The target is a Cro/Cl family transcriptional regulator from Comamonadaceae, a member of a family of DNA-binding proteins. Its site is mostly helical: an acidic stretch leads through small and hydrophobic residues into a short glycine loop and the next helix.

Target sequence: MKPSEDSMEALDEAIAIAGGVGVLASRIGVAASAPNMWKKRRSVPAEHCPAIERETGVRCERLRACVPWDVLRMQSQPAVEA

Starting antibody Fv: VH: EVQLVESGGGLVKPGGSLRLSCAASGFTLSSYPMHWVRQTPEKRLEWVATIIGKRGRTYFPDSVKGRFTISRDNAKNSLYLQMNSLRAEDTAVYYCARYNWGEEDDDQYGMDVWGQGTTVTVSS VL: DIVMTQTPLSLSVTPGQPASISCKSSQRVRESGEYILLNWYLQKPGQSPQLLIYYASNRASGVPDRFSGSGSGTDFTLKISRVEAEDVGVYYCMQRDGLLFTFGGGTKVEIK

Folding the sequences together gives this model.
């Protein structure tokens, strides 16, 4: 399966779990049209993947595989605030 | 025309198995969440299975988990419910239903297409 | 486990008169901004259920404006401003929480 097809399946699962395109959009703070636009582009913006995972449990790694989520999950933040 | 047609109902003994079919026309089945909902003789409606996504992830309530499986054949545009270890309380009319979820900017949400139902009777 | 309780169980209405159906949930129904995940379905005699109201208050396509839904939290109401013969059937509310769906017990509406 192509990475964009797995990403779109992940987005479809997130929409189904949330209860609709508009419901997901509202929970993650985007325009109601945005998830369908992501499907047309076949790409979920990386900045929105964490909120989708928070609301639906669908993993960022499935939504956008090309981002090194393992690095981001491992970061400690206290030293970075300087 | 968007249509769902169930089949495969019948009389079966407790502990038995039965496979229901749902033929879809007028839309691509794998593009929508699909559900099985049953209506008991007391006219209660109960959700019993869901399949979503092109890989076909499945979900069930505790009452049927481990006994029922949902699947589909995309080439035939058909949905299936395999029911095992049947009990008297599984007696019902079984409906398949499409869930509209806002694909293509449609604002109508819910189980918007239902089949006519197929009757399953579990009795000795 | 969430329980959806509908009242009354049945309703006999003179044509042209209003009807009101209550649906009460044992727990708050999931909501997300303006989206309250509570639907209403109508099952006419001899037919399968059909979608009537979604997100608590929005009419499905082709549903006449005499139907209205309202409510939030645990208390929901479906109103028919003027009951017509074609409105006879059993009305069900349904909540969803993720992919867990729960229907109310139904309210039968008849014409007298």
């Amino acid at each position: 399966m192509k990475p964009s097809e797995d990403s779109m399946e992940a987005l479809d699962e997130a929409i189904a779990i949330a209860g609709g395109v508009g419901v997901l959009a509202s929970r993650i703070g985007v325009a109601a049209s945005a998830p369908n636009m992501w499907k047309k582009r076949r790409s979920v913006p990386a900045e929105h993947c964490p909120a989708i995972e928070r609301e639906t449990g669908v993993r960022c790694e499935r939504l956008r595989a090309c981002v090194p989520w393992d690095v981001l999950r491992m970061q400690s933040q206290p030293a970075v605030e300087a | 025309e968007v249509q769902l047609v169930e089949s495969g109902g019948g009389l079966v003994k407790p502990g038995g198995s039965l496979r229901l079919s749902c033929a879809a026309s007028g839309f691509t089945l794998s593009s929508y969440p699909m559900h099985w909902v049953r209506q008991t003789p007391e006219k209660r409606l109960e959700w019993v299975a869901t399949i979503i996504g092109k890989r076909g992830r499945t979900y069930f309530p505790d009452s049927v988990k481990g006994r029922f499986t949902i699947s589909r054949d995309n080439a035939k545009n058909s949905l299936y419910l395999q029911m095992n270890s049947l009990r008297a309380e599984d007696t019902a009319v079984y409906y398949c239903a499409r869930y509209n979820w806002g694909e293509e900017d449609d604002d109508q949400y819910g189980m918007d297409v239902w089949g006519q139902g197929t009757t399953v009777t579990v009795s000795s | 486990d969430i329980v959806m309780t509908q009242t009354p169980l049945s309703l006999s209405v003179t044509p042209g008169q209003p009807a009101s159906i209550s649906c009460k949930s044992s727990q708050r129904v999931r909501e997300s901004g303006e989206y309250i995940l509570l639907n209403w379905y109508l099952q006419k005699p001899g037919q399968s259920p059909q979608l009537l109201i979604y997100y608590a208050s929005n009419r499905a396509s082709g549903v006449p404006d005499r139907f209205s839904g309202s409510g939030s939290g645990t208390d929901f109401t479906l109103k028919i401003s003027r009951v017509e013969a074609e409105d006879v059937g059993v009305y069900y509310c349904m909540q969803r929480d993720g992919l867990l769906f729960t229907f109310g017990g139904g309210t039968k509406v008849e014409i007298k």

Every structure and binding outcome here is computed rather than measured. Numbering is sequential along each chain. Antibody residues carry HC for heavy chain or LC for light chain, and residues without a prefix belong to the target.

The first design changes LC Gly98 to Lys and LC Leu99 to Phe, and is strongly disfavored by the calculation. Originally LC Leu99 rests against Ile17, which LC Gly98 only grazes. Larger side chains might crowd this spot, but the model finds no reliable binding arrangement to inspect.

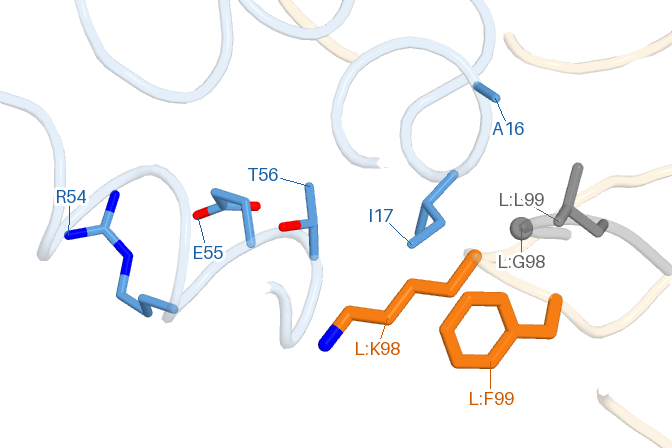
LC Leu99 to Phe and LC Gly98 to Lys near Ile17 and Glu55, with old side chains gray, new ones orange and target residues blue. Here and below, any dashes link polar atoms that lie close in one sampled model; a bond that most other predictions lack is treated as absent in the text.

Changing HC Arg57 to Glu, HC Glu103 to Asp and HC Tyr109 to Phe gives a far poorer predicted binder than the start. The original residues respectively form a salt bridge with Glu13, form another with Lys39, and lie against Gly20. An acid facing Glu13 could be repelled, although the new complex is too uncertain to assign blame.

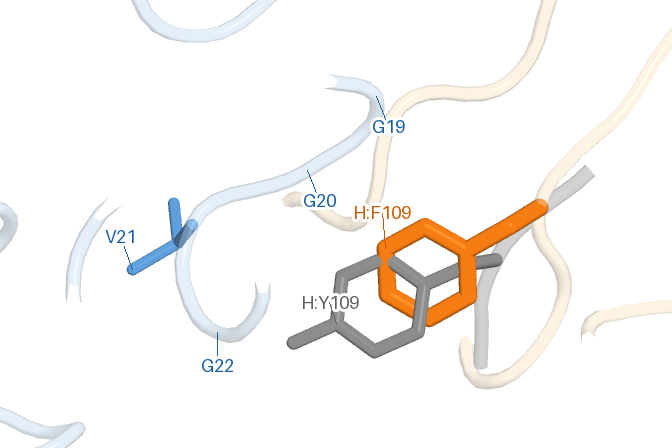
HC Tyr109 to Phe beside target residues Gly19 through Gly22.

With HC Ile52 to Arg, HC Arg57 to Tyr and LC Gly33 to Asn, the antibody is much less likely to bind, by the model. Beforehand, HC Ile52 fits against Glu13 and Ala16, and LC Gly33 skims Ser26. No dependable placement emerges; arginine may be too long for the isoleucine's space, and tyrosine cannot keep the Glu13 salt bridge.

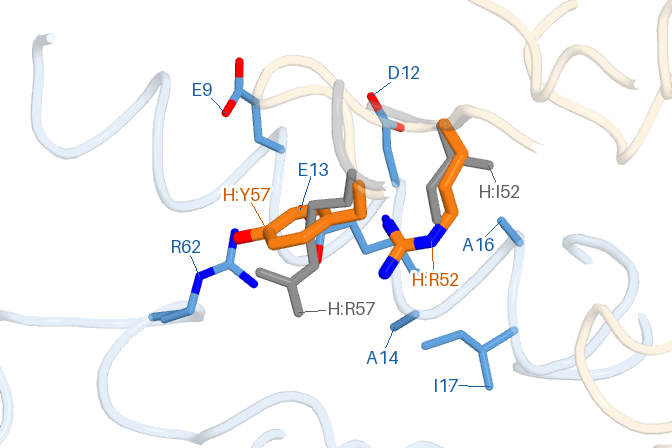
HC Ile52 to Arg and HC Arg57 to Tyr, overlaid on the earlier pose near Glu13 and Ala16.

Pairing HC Arg55 to Glu with HC Trp101 to His is predicted to boost binding. The smaller ring keeps the contacts with Ile15 and Ala16 and trades Asp12 for Gly19 and Gly20, while the backbone hydrogen bond to Val21 survives. HC Asp105 gains contact with Asn36 and a salt bridge to Lys40. These gains may outweigh an apparent cost: HC Glu55 touches Met1 but puts negative charge beside Asp6 and Glu9, the arginine's former salt-bridge partners. Both mutations enter the best design so far.

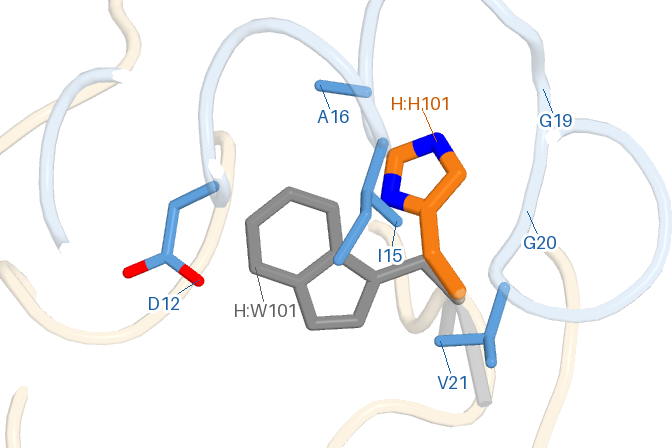
HC Trp101 to His among Ile15, Ala16, Gly19 and Gly20.

On that background, HC Arg57 to Lys with LC Leu99 to Thr is heavily disfavored by the calculation. Lysine keeps the charge but may pair differently with Glu13, and threonine offers Ile17 less hydrophobic surface. Both explanations are conjecture without a trustworthy modelled complex.

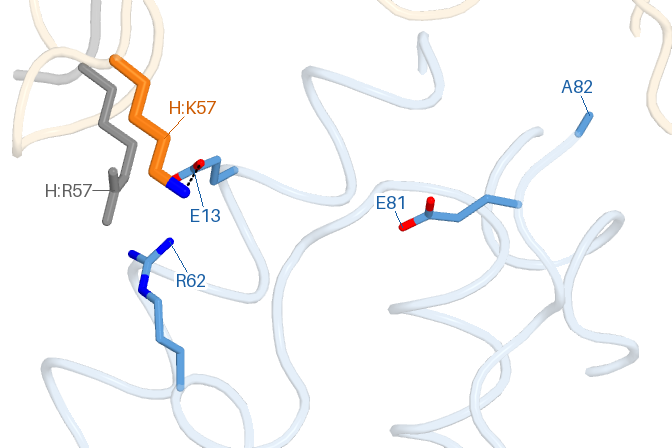
HC Arg57 to Lys near Glu13 and Arg62.

Combining HC Ile52 to Arg, LC Arg96 to Lys and LC Gly98 to Gln is predicted to diminish binding sharply. LC Arg96 hydrogen bonds to the Ala16 backbone and touches Gly19, while the other positions border Glu13, Ala16 and Ile17. The model cannot settle on a placement, though crowding by HC Arg52 is again plausible.

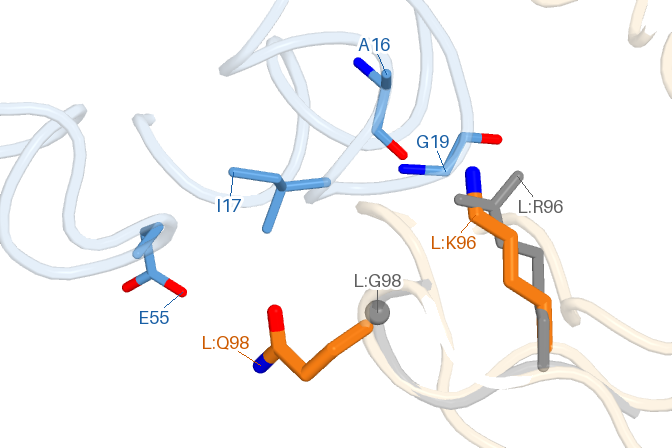
LC Arg96 to Lys and LC Gly98 to Gln, superimposed on the earlier pose near Ala16, Ile17 and Gly19.

A design carrying HC Arg57 to Thr, HC Glu103 to Tyr and LC Val29 to Ile is a poorer predicted binder. HC Tyr103 adds a hydrogen bond to Asp12, but HC Thr57 hardly reaches Glu13 and HC His101 leaves the glycine loop. Those losses may exceed the gain. LC position 29 makes no lasting target contact either way.

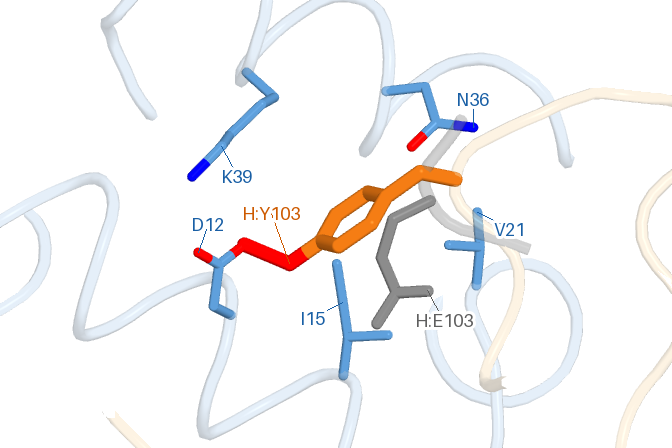
HC Glu103 to Tyr with Asp12, Ile15, Asn36 and Lys39.

Mutating HC Lys54 to Ser, HC Arg57 to Thr and HC Gln108 to Thr makes binding less likely, by the model. HC Ser54 and HC Thr57 hydrogen bond to Glu9 and Glu13 respectively, while HC position 108 stays uninvolved. Neutral hydrogen bonds perhaps fail to repay the lost Glu13 salt bridge here.

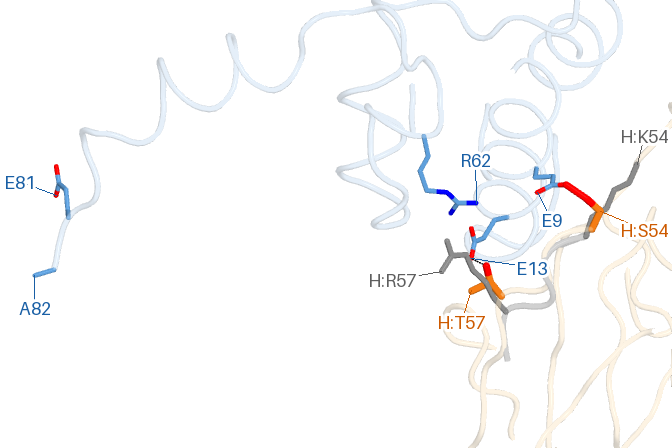
HC Arg57 to Thr and HC Lys54 to Ser near Glu9 and Glu13.

HC Arg57 to Leu with LC Ser32 to Val is disfavored by the calculation. Leucine still touches Glu13 but cannot pair with its charge. Valine lies against Val23 and Arg27, replacing hydrogen bonds to Ser26 and Arg27. Both exchange polar interactions for nonpolar contact, apparently at a net loss.

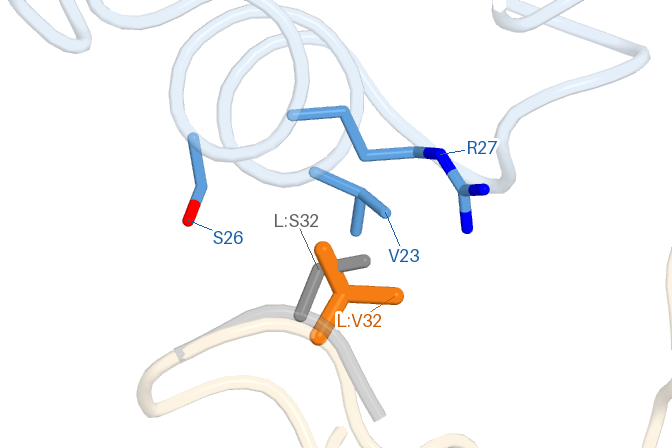
LC Ser32 to Val beside Val23, Ser26 and Arg27.

Together, HC Glu55 to Arg, HC Arg57 to Thr and LC Tyr55 to Asn yield a better predicted binder. The restored HC Arg55 forms salt bridges with Asp6 and Glu13, which may explain why threonine is now acceptable at HC position 57. LC Asn55 gives up the tyrosine's contacts with Gly19 and Val23, but HC Tyr109 settles against Gly20 and Val23 and hydrogen bonds to the Gly22 backbone. This becomes the best design so far, with HC His101 retained.

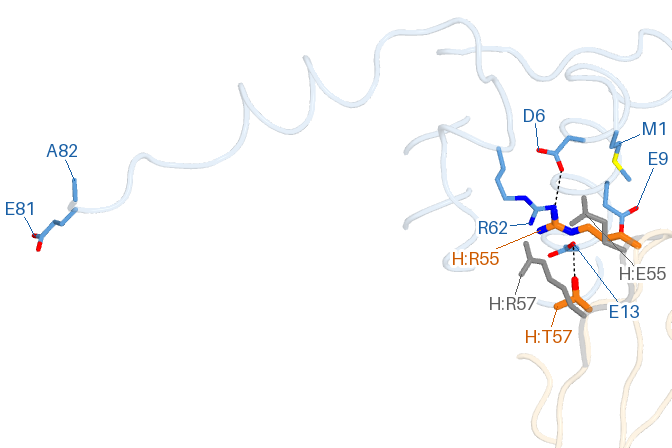
HC Glu55 to Arg and HC Arg57 to Thr near Asp6, Glu9 and Glu13.

From there, LC Leu37 to Asn plus LC Leu99 to Ile is predicted to diminish binding greatly. Isoleucine still meets Ile17, but the polar asparagine loses the hydrophobic contact with Val23, and HC Gly102 loses its backbone hydrogen bond to Asn36. Losing that grip on Val23 is a plausible cause, though neither mutation is tested alone.

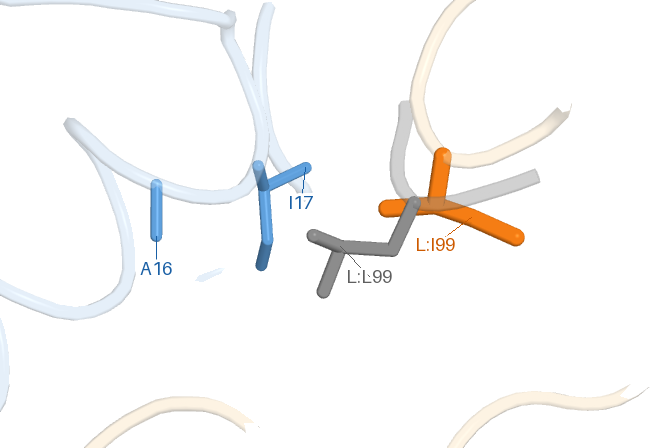
LC Leu99 to Ile beside Ala16 and Ile17.

Introducing HC Lys54 to Arg, HC Tyr109 to Thr and LC Tyr35 to Ser produces a much poorer predicted binder. The tyrosines together cover Gly20, Gly22, Val23 and Ser26, whereas their small replacements scarcely reach the target. Glycines leave backbone exposed, which probably suits broad, flat rings. HC Arg54 still touches Glu9 but lacks the earlier backbone hydrogen bond.

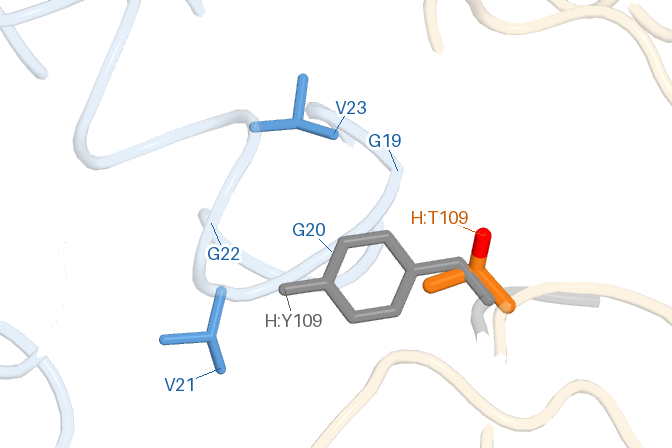
HC Tyr109 to Thr alongside target residues Gly19 through Val23.

When HC Tyr109 to Leu accompanies LC Leu99 to Tyr, the calculation strongly disfavors the design. HC Leu109 keeps Gly20 but loses Val23 and the hydrogen bond to Gly22, and LC Tyr99 no longer holds Ile17. Hydrophobic character alone seems insufficient without a matching shape.

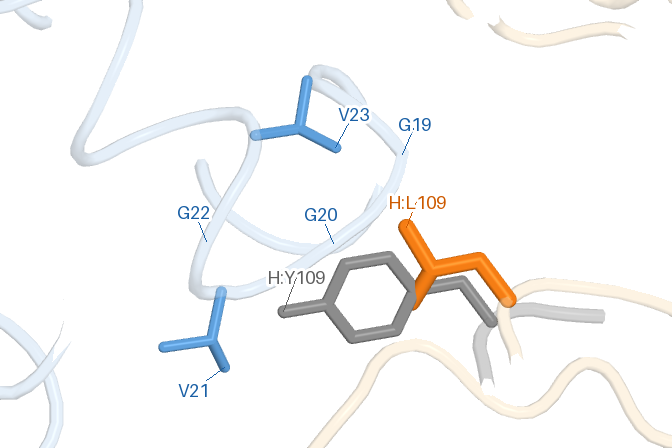
HC Tyr109 to Leu near Gly20, Gly22 and Val23.

HC Arg55 to Phe and HC Tyr59 to Ile leave the antibody less likely to bind, by the model. Phenylalanine lies against Met1, Glu5 and Glu9 but forfeits the salt bridges, probably a poor trade on an acidic surface. HC Ile59 loses the tyrosine's faint contact with Ile17.

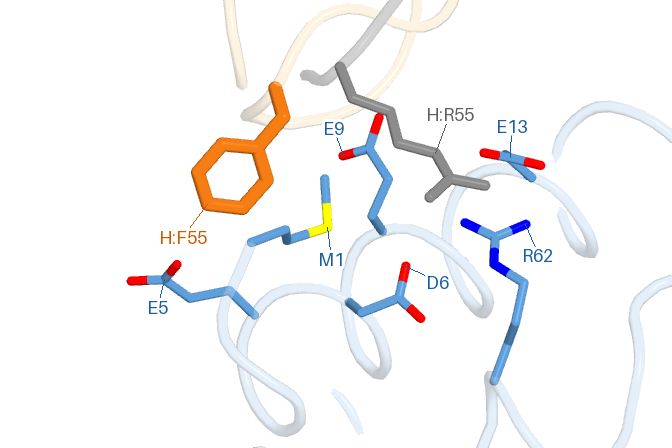
HC Arg55 to Phe among Met1, Glu5, Asp6 and Glu9.

The pair HC Tyr99 to Leu and LC Gly98 to Trp is predicted to diminish binding substantially. Tryptophan gains contact with Ile17 and Thr56, while leucine loses a light touch on Gly19. Elsewhere, HC Tyr109 leaves Val23, and LC Ser32 and LC Gly33 lose backbone hydrogen bonds to Ser26. The bulky ring may win its contacts by shifting the rest of the interface.

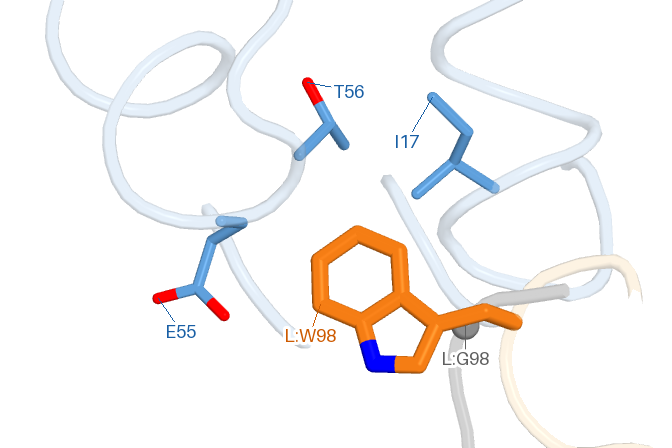
LC Gly98 to Trp near Ile17, Glu55 and Thr56.

A design with LC Ser32 to Phe, LC Arg96 to Gln and LC Gly98 to Leu is favored by the calculation. Where serine meets Ser26 and Arg27, phenylalanine spans Ile17, Ala18, Val23, Arg27 and Glu55. LC Gln96 keeps the hydrogen bond to the Ala16 backbone, LC Leu98 only brushes Ile17, and HC Gly56 and HC Thr57 gain hydrogen bonds to Glu9. Covering a partly hydrophobic patch with the ring could explain the gain, although the mutations are not separated. All three are kept.

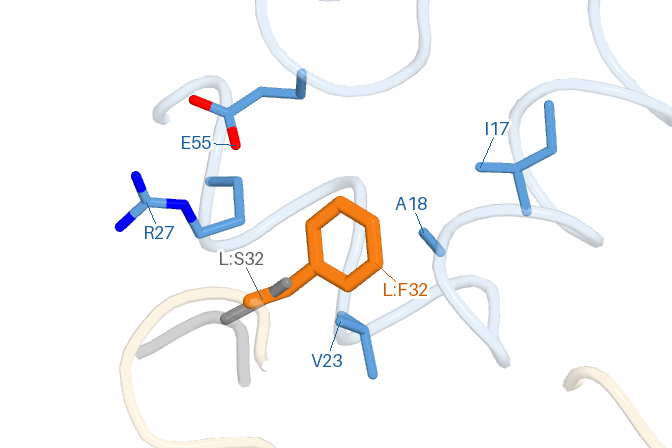
LC Ser32 to Phe among Ile17, Ala18, Val23, Arg27 and Glu55, with the previous binder overlaid on the new pose.

This is the best design overall, a far better predicted binder than the start. It carries HC Arg57 to Thr, HC Trp101 to His, LC Ser32 to Phe, LC Tyr55 to Asn, LC Arg96 to Gln and LC Gly98 to Leu.

Final sequence: VH: EVQLVESGGGLVKPGGSLRLSCAASGFTLSSYPMHWVRQTPEKRLEWVATIIGKRGTTYFPDSVKGRFTISRDNAKNSLYLQMNSLRAEDTAVYYCARYNHGEEDDDQYGMDVWGQGTTVTVSS VL: DIVMTQTPLSLSVTPGQPASISCKSSQRVREFGEYILLNWYLQKPGQSPQLLIYNASNRASGVPDRFSGSGSGTDFTLKISRVEAEDVGVYYCMQQDLLLFTFGGGTKVEIK

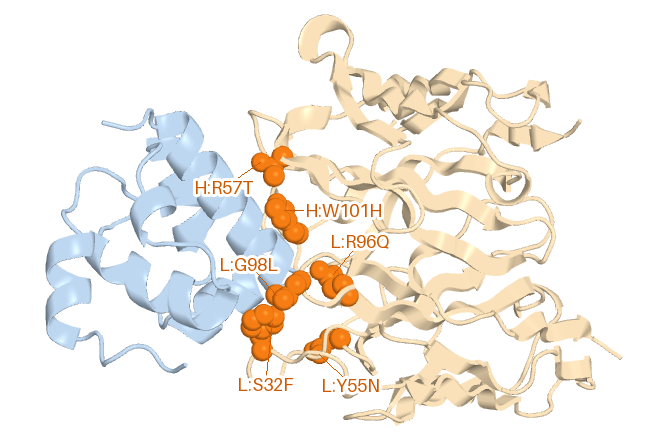
The final complex, with the target pale blue, the binder pale orange and side chains that differ from the start as orange spheres.

Along the acidic helix, the predictions favor positive charge and hydrogen-bonding groups: HC Arg55 pairs with Asp6, while HC Thr57, HC Tyr59 and nearby backbone engage Glu9 and Glu13. Around the glycine loop they favor rings, with HC His101 against Ile15 and backbone-bonded to Val21, and HC Tyr99 and HC Tyr109 bonded to exposed target backbone. The hydrophobic surface of Ala16, Ile17, Ala18 and Val23 suits aromatic or leucine side chains, supplied by LC Phe32, LC Tyr35, LC Leu37 and LC Leu99, with polar LC Gln96 securing the Ala16 backbone.

The predictions argue against arginine at HC position 52, tryptophan at LC position 98, small polar residues at LC positions 35 and 37, replacing HC Tyr109 or LC Leu99, and leaving both HC positions 55 and 57 without arginine. Because every design changes several residues, these preferences describe combinations more securely than single mutations.